# Designing a nanobody against the pilus assembly protein PilZ

The target is the pilus assembly protein PilZ from Rhizobium sp. Root1220.

Target sequence: MEARQTPRRRTFIGGKILLNGGASVFDCTVKDLSTGGARLSLDGALAVPSEFELLLSDGRMFHCAVKWRRLNTLGVSTLPKEGS

Starting nanobody, numbered sequentially rather than by an antibody scheme: QVQLQESGGGLEQAGDSLRLSCAASGLTEHGIFWGWFRQAPGKEREFVAYILVFIDHMYYTNSVKGRFTISRDNAKNTVYLQMNSLKPEDTAVYYCARSVGFGNPRVQSGYKYWGQGTQVTVSS

The predicted pose of the binder on its target:
Amino acid sequence: MEARQTPRRRTFIGGKILLNGGASVFDCTVKDLSTGGARLSLDGALAVPSEFELLLSDGRMFHCAVKWRRLNTLGVSTLPKEGS
Amino acid sequence: QVQLQESGGGLEQAGDSLRLSCAASGLTEHGIFWGWFRQAPGKEREFVAYILVFIDHMYYTNSVKGRFTISRDNAKNTVYLQMNSLKPEDTAVYYCARSVGFGNPRVQSGYKYWGQGTQVTVSS
């Protein structure tokens, strides 16, 4: 199924920001998720690199690029991994 | 050369339990995921479960959730699949797999190294 366009949905799905080849992990919460973007809540958002891999608790995986930062929030673009 | 070898497959009755093991040798790259897949006759290989190498995070396909448990022992470079409450529809060749990068852990293309497979047969 091609990714169907859905309206932006508020969600509280757990996520893991994977860094350093997967050896370093920031836990986060996905506050909003849309076809091409997400808003992530986490402690230490200012320390997250501008690109990273995001693994959701339901097994979905995204390549993310940071579009903006706040003290405890990231706005990111998302690109689903093949086969999502 | 990297090799993965499954063991523990066999013939079981419905409702029985079985534990699969998969040991890796020759790993020269960091892996991020272990996965288990299975292939029934005439069907495509399908995802069963994955586990991360560095933290305890697992995910299961819906048909095995609550019955199967994936685990690992990093010191032995080994992944396990504990299969409880077996059903005839679990009959398949089971393959372990190891990723190298950040591919999608729920699909075959997310994994670089594959075992030869071990047959699990569940009769009614």
């Amino acid at each position: 199924m091609e990714a169907r366009q859905t309206p932006r949905r508020r969600t509280f799905i757990g996520g893991k920001i994977l860094l350093n080849g997967g050896a370093s992990v920031f836990d986060c919460t996905v506050k909003d998720l849309s076809t091409g973007g997400a808003r992530l809540s986490l402690d230490g958002a200012l320390a997250v690199p501008s690109e990273f891999e995001l693994l959701l608790s339901d097994g979905r995986m995204f390549h993310c690029a940071v579009k903006w930062r706040r003290l405890n929030t990231l706005g990111v673009s998302t690109l689903p991994k093949e086969g999502s | 050369q990297v090799q993965l070898q499954e063991s523990g497959g066999g013939l079981e009755q419905a409702g029985d339990s079985l534990r699969l093991s998969c040991a890796a040798s020759g790993l020269t790259e960091h892996g991020i995921f272990w996965g288990w897949f299975r292939q029934a006759p005439g069907k495509e290989r399908e995802f069963v479960a994955y586990i991360l190498v560095f933290i305890d995070h697992m995910y299961y396909t819906n048909s095995v959730k609550g019955r199967f448990t994936i685990s690992r022992d990093n010191a032995k470079n080994t992944v396990y699949l504990q299969m409880n409450s077996l059903k005839p529809e679990d009959t398949a060749v089971y393959y372990c797999a190891r990723s190298v990068g950040f591919g999608n852990p729920r699909v075959q293309s997310g994994y670089k190294y594959w075992g030869q497979g071990t047959q699990v047969t569940v009769s009614s």

All structures and outcomes here come from computer prediction, and none has been measured in an experiment.

## CDR3 and its CDR1 neighbors

Variant 1 combines V100G and R106L in the binder's CDR3. V100 has no steady contact with PilZ, while R106 lies against target G59 and R60 and hydrogen-bonds to the G59 backbone. The pair is predicted to be harmful. No reliable binding pose emerges, and either mutation could be responsible. The starting nanobody remains the parent sequence, the best design so far, on which each variant is built and judged.

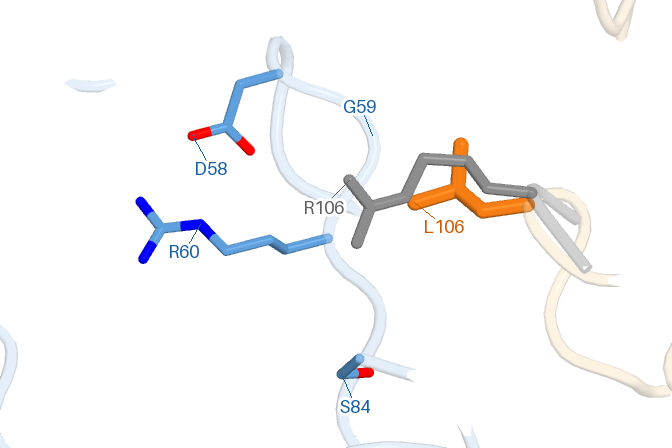
R106L is overlaid on the parent pose near target D58, G59 and R60, with the old side chain gray, the new one orange and target residues blue. Each close-up shows one of several predicted models, with close polar atoms joined by dashes; the text counts only contacts that most of the models share.

Variant 2 pairs R106L, at the G59 contact, with G31L in CDR1, where the glycine makes no consistent target contact. The prediction is that this is harmful, and the binder's placement becomes uncertain. Leucine cannot form arginine's side-chain hydrogen bond and is less tolerant of unusual backbone angles than glycine, so both mutations are suspects.

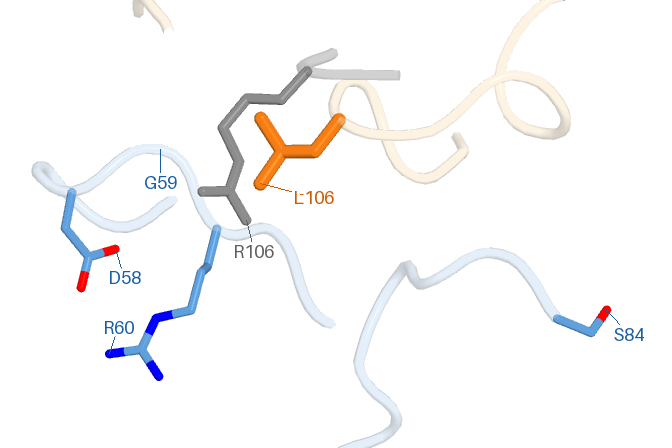
R106L is shown beside target D58, G59, R60 and S84.

Variant 3 carries V100G alone, removing a side chain with no regular contact with the target. This mutation is predicted to be harmful and leaves no dependable pose. Interface contacts do not explain the result. Valine may help hold CDR3 in shape, whereas glycine makes a loop more flexible.

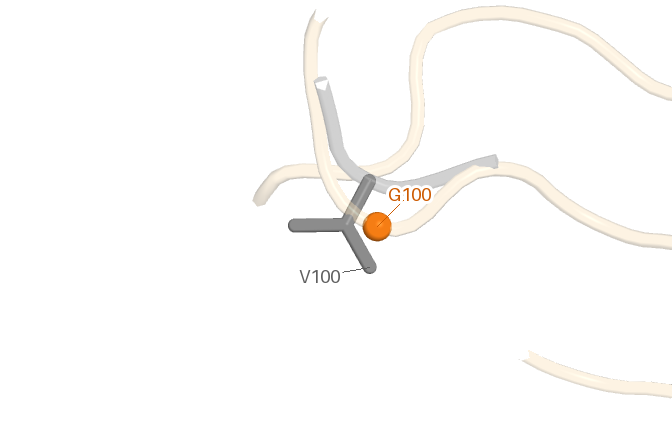
V100G is overlaid on the parent pose, with no target residue near enough to draw.

Variant 4 introduces F33L and F102D. Binder F33 rests on target M61. Binder F102 touches L18, G21, G22, E53 and M61, and its backbone hydrogen-bonds to K81. Together the mutations are predicted to be harmful, with no clear docking arrangement. Aspartate would put a negative charge near E53 and among greasy side chains, though the loss of the F33 ring may also matter.

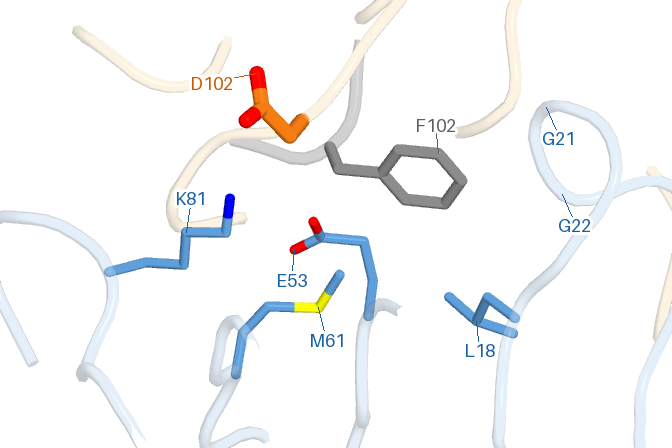
F102D is overlaid on the parent pose among target L18, G21, G22, E53, M61 and K81.

Variant 5 makes I32N, at a CDR1 residue that touches target G21, and F102Y, at the ring that meets L18 and M61. A harmful effect is predicted, and the complex is poorly defined. Both mutations add polar groups, which may be costly to bury without hydrogen-bond partners.

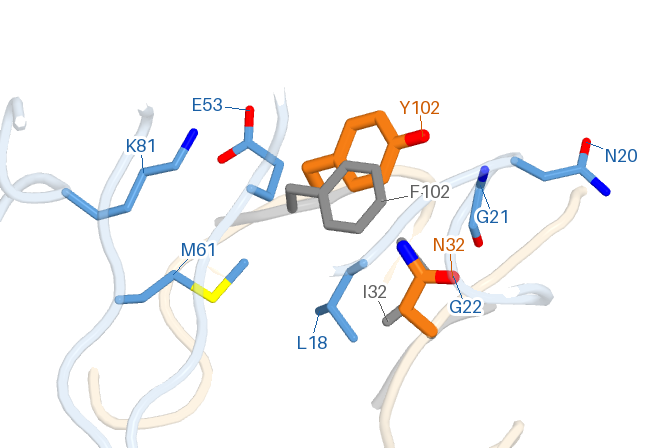
F102Y and I32N are overlaid on the parent pose near target L18, G21, E53 and M61.

Variant 6 joins F102Y to R106T, altering the binder's contacts with both the L18 and M61 patch and the G59 backbone. This combination is also predicted to be harmful. Without a trustworthy pose, the effect of tyrosine's extra hydroxyl cannot be separated from that of threonine's short reach.

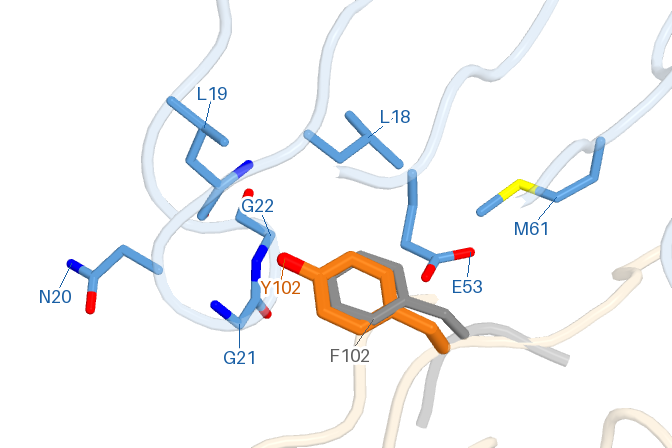
F102Y is overlaid on the parent pose beside target L18, G21, G22, E53 and M61.

Variant 7 isolates R106L, replacing the arginine that meets target G59 and R60. On its own the mutation is predicted to be harmful, and the binder finds no convincing position. Exposed backbone probably suits a long hydrogen-bond donor better than a hydrocarbon. R106L could therefore account for the outcomes of variants 1 and 2 without any contribution from its partners.

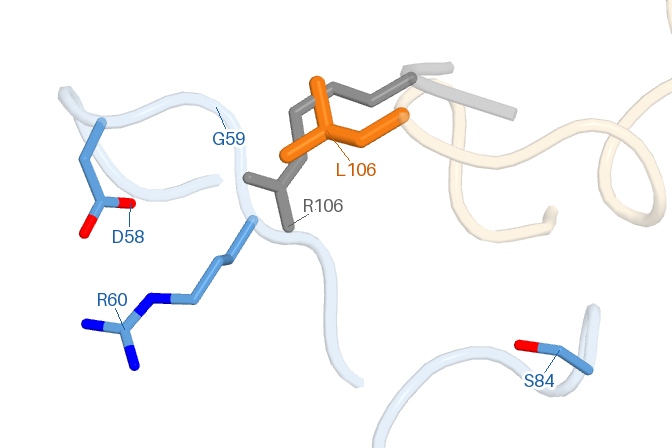
R106L is shown next to target D58, G59, R60 and S84.

## CDR2 and the CDR3 contacts around it

Variant 8, F54W, enlarges a CDR2 ring that lies against target G22 and A23. Tryptophan here is predicted to be harmful, giving no reliable pose. Those small target residues offer a shallow surface, which may not accommodate the larger ring in this orientation.

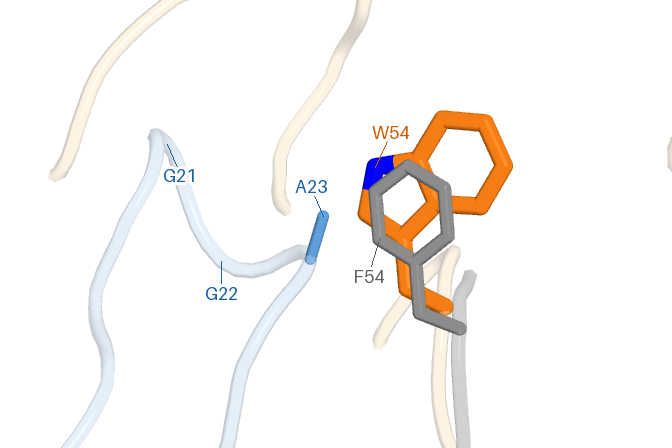
F54W is shown beside target G21, G22 and A23.

Variant 9 is L52P, at a CDR2 leucine that contacts target L55. The predicted effect is harmful, and the docking becomes uncertain. Proline shortens the hydrophobic side chain and removes a backbone hydrogen-bond donor, so it may disturb both the contact and the shape of CDR2.

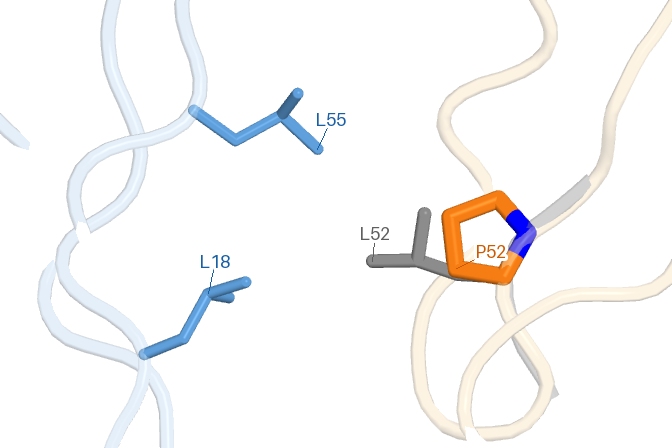
L52P is overlaid on the parent pose near target L18 and L55.

Variant 10 combines H57W and F102T. Binder H57 touches target K16, and F102 spans the patch around L18 and M61. The two together are predicted to be harmful and yield no well-defined complex. Threonine would cover much less of the patch than phenylalanine, although a bulky tryptophan could also crowd K16.

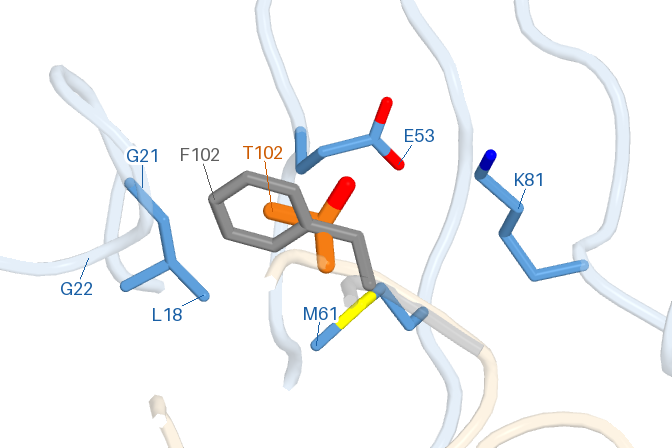
F102T is shown among target L18, G21, G22, E53, M61 and K81.

Variant 11, R106Y, exchanges the arginine that bonds to the target's G59 backbone for an aromatic residue. It too is predicted to be harmful, with no dependable placement. Tyrosine can donate a hydrogen bond, so arginine's flexibility or charge may matter as well.

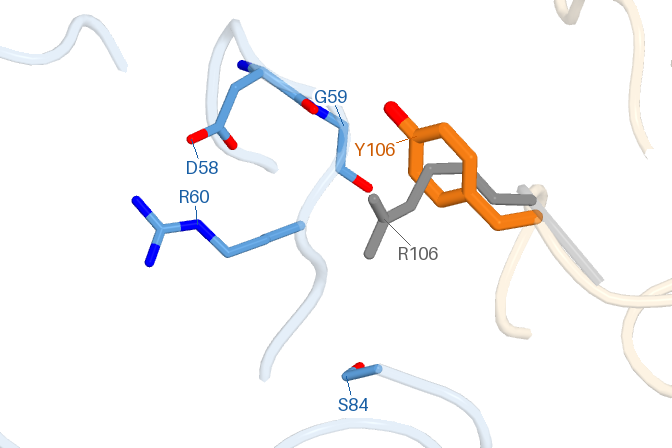
R106Y is overlaid on the parent pose by target D58, G59, R60 and S84.

Variant 12 makes I55Q and N104K. Binder I55 contacts target K16 and V25, while N104 only grazes G59 and the stretch from K81 to S84. The pair is predicted to be harmful, and the pose is unresolved. Both new side chains are longer than the old ones and may fit poorly, and the lysine brings positive charge near target K81.

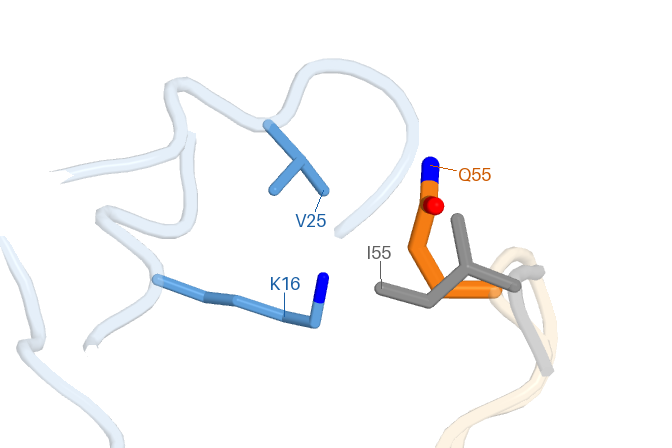
I55Q is shown beside target K16 and V25.

Variant 13 carries I55S alone, shrinking the side chain that meets target K16 and V25. This mutation is predicted to be helpful, and the variant becomes the parent sequence. Serine retains the V25 contact and gives up K16, while binder H57 gains a contact with target L55. The small side chain may let CDR2 settle against the target in a way that isoleucine and glutamine do not.

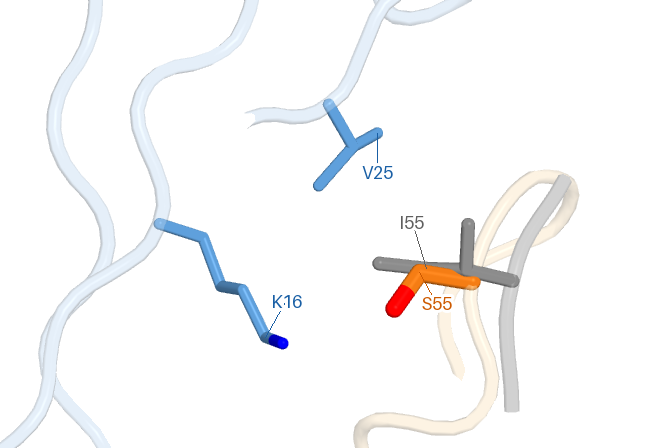
I55S is shown next to target K16 and V25.

## The loops facing target G59, A23 and E82

Variant 14 applies R106L to the new parent sequence, in which the arginine still touches target G59 and hydrogen-bonds to its backbone. The mutation is predicted to be very harmful, leaving no credible pose. The change in CDR2 apparently does not make up for losing the arginine.

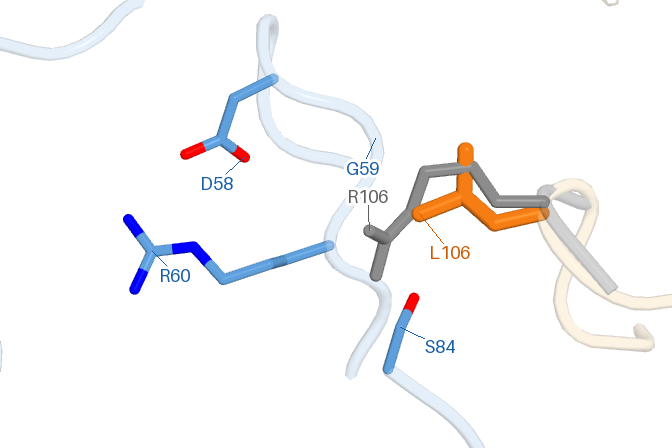
R106L is overlaid on the parent pose near target D58, G59, R60 and S84.

Variant 15, F54V, replaces the ring over target G22 and A23 with a short, branched side chain. The prediction is a harmful effect, with the binder's position in doubt. Valine may lose the ring's flat contact while offering no polar interaction in exchange.

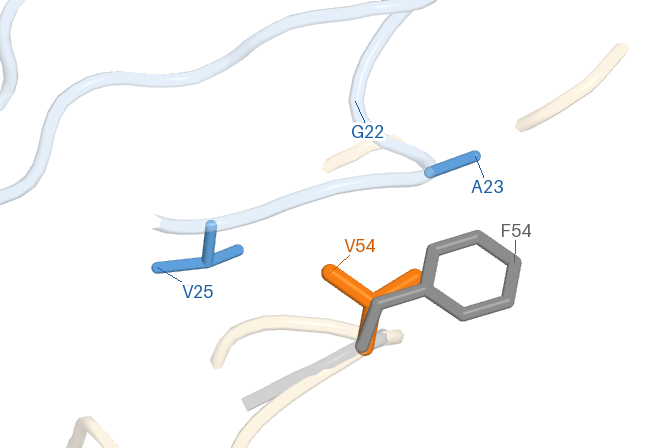
F54V is shown beside target G22, A23 and V25.

Variant 16 combines G31L, at the CDR1 glycine with no lasting target contact, and F54S, at the ring against G22 and A23. These mutations are predicted to be very harmful together, and no reliable complex forms in the model. The cause could be a strained CDR1, the missing ring, or both.

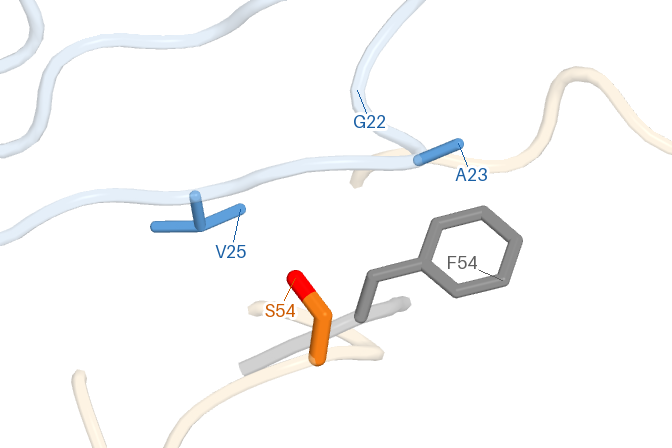
F54S is shown near target G22, A23 and V25.

Variant 17 introduces F102R and N104V. Binder F102 covers the patch around L18 and M61, and in this parent sequence N104 hydrogen-bonds to the backbone of target E82. A strongly harmful effect is predicted, again without a clear pose. Arginine places a charge on a partly hydrophobic surface, and valine has no side-chain group for hydrogen bonding. Either could unsettle CDR3.

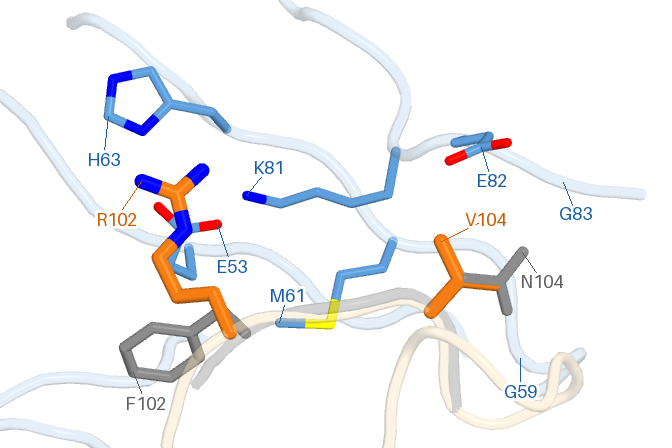
F102R and N104V are overlaid on the parent pose near target E53, G59, M61, K81 and E82.

Variant 18 pairs F54S with Y59Q in CDR2. Binder F54 lies against target G22 and A23, and Y59 rests on D58. The combination is predicted to be very helpful and becomes the parent sequence.

Binder S54 keeps contact with A23, and Q59 hydrogen-bonds to the backbone of target S57. Nearby contacts rearrange. Binder S55 leaves V25 and hydrogen-bonds to the G22 backbone, L52 moves from target L55 to L18, I32 picks up G21, and Y50 loses G59. Removing both rings may allow CDR2 to reseat with its polar side chains against target backbone. Neither mutation is tested alone, and the contrast with variant 16 suggests that the value of F54S depends on what accompanies it.

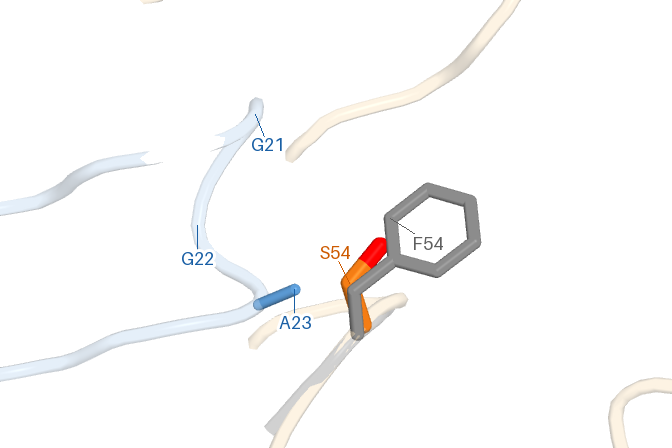
F54S is shown near target G21, G22 and A23, with the two binders superimposed.

Variant 19 makes Y50W in CDR2 and G103D in CDR3. Binder Y50 contacts target L55, while G103 only brushes M61, K81 and E82. The pair is predicted to be helpful, and both mutations are kept.

W50 preserves the L55 contact with a broader ring. D103 lies against target E82 and hydrogen-bonds to its backbone, and binder S109 also gains a hydrogen bond to E82. Binder H57 shifts from K16 to V25, and F102 loses contact with K81. Aspartate can accept a hydrogen bond from a backbone amide, which may explain how it sits beside another acidic residue. The gain could come from these polar contacts, from the tryptophan, or from both.

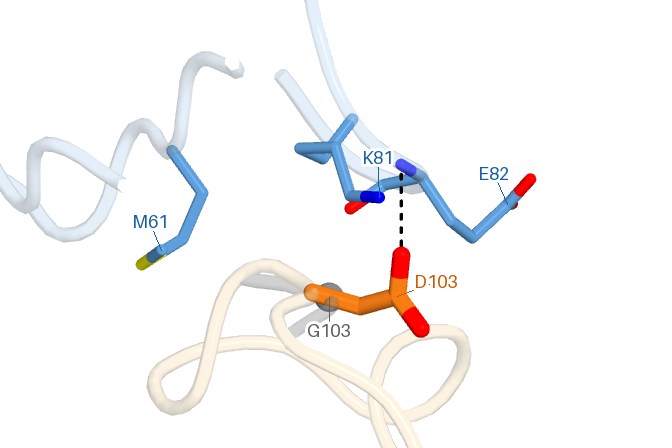
G103D is shown beside target M61, K81 and E82.

## The interface as a whole

The best design is variant 19, which carries Y50W, F54S, I55S, Y59Q and G103D. It is predicted to be a large improvement on the starting nanobody, and its interface is modelled with confidence.

Final nanobody sequence: QVQLQESGGGLEQAGDSLRLSCAASGLTEHGIFWGWFRQAPGKEREFVAWILVSSDHMQYTNSVKGRFTISRDNAKNTVYLQMNSLKPEDTAVYYCARSVGFDNPRVQSGYKYWGQGTQVTVSS

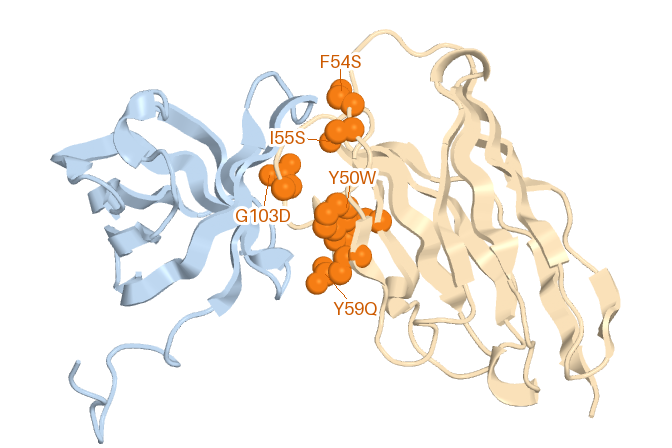
The final complex shows the target in pale blue and the binder in pale orange, with side chains that differ from the start as orange spheres.

The predictions favor hydrophobic cover for target L18, L55 and M61, supplied by binder F33, W50, L52, F102 and P105. F102 reaches across much of this patch. Every variant replacing it is predicted to be harmful, although each also carries another mutation.

Around that center, the predictions favor polar side chains that reach target backbone. In CDR2, small serines at 54 and 55 sit by A23, with S55 bonding to G22, while Q59 bonds to target S57. In CDR3, D103, N104 and S109 engage E82, and N104 also bonds to G59 and G83. Arginine is the preferred residue among those tried at 106, though in the final model it rests on D58 and G59 without its earlier hydrogen bond.

The clearest mutations to avoid are those predicted to be harmful by themselves: leucine or tyrosine at 106, tryptophan or valine at 54, proline at 52, and glycine at 100, a position that appears to matter even without steady contact with PilZ.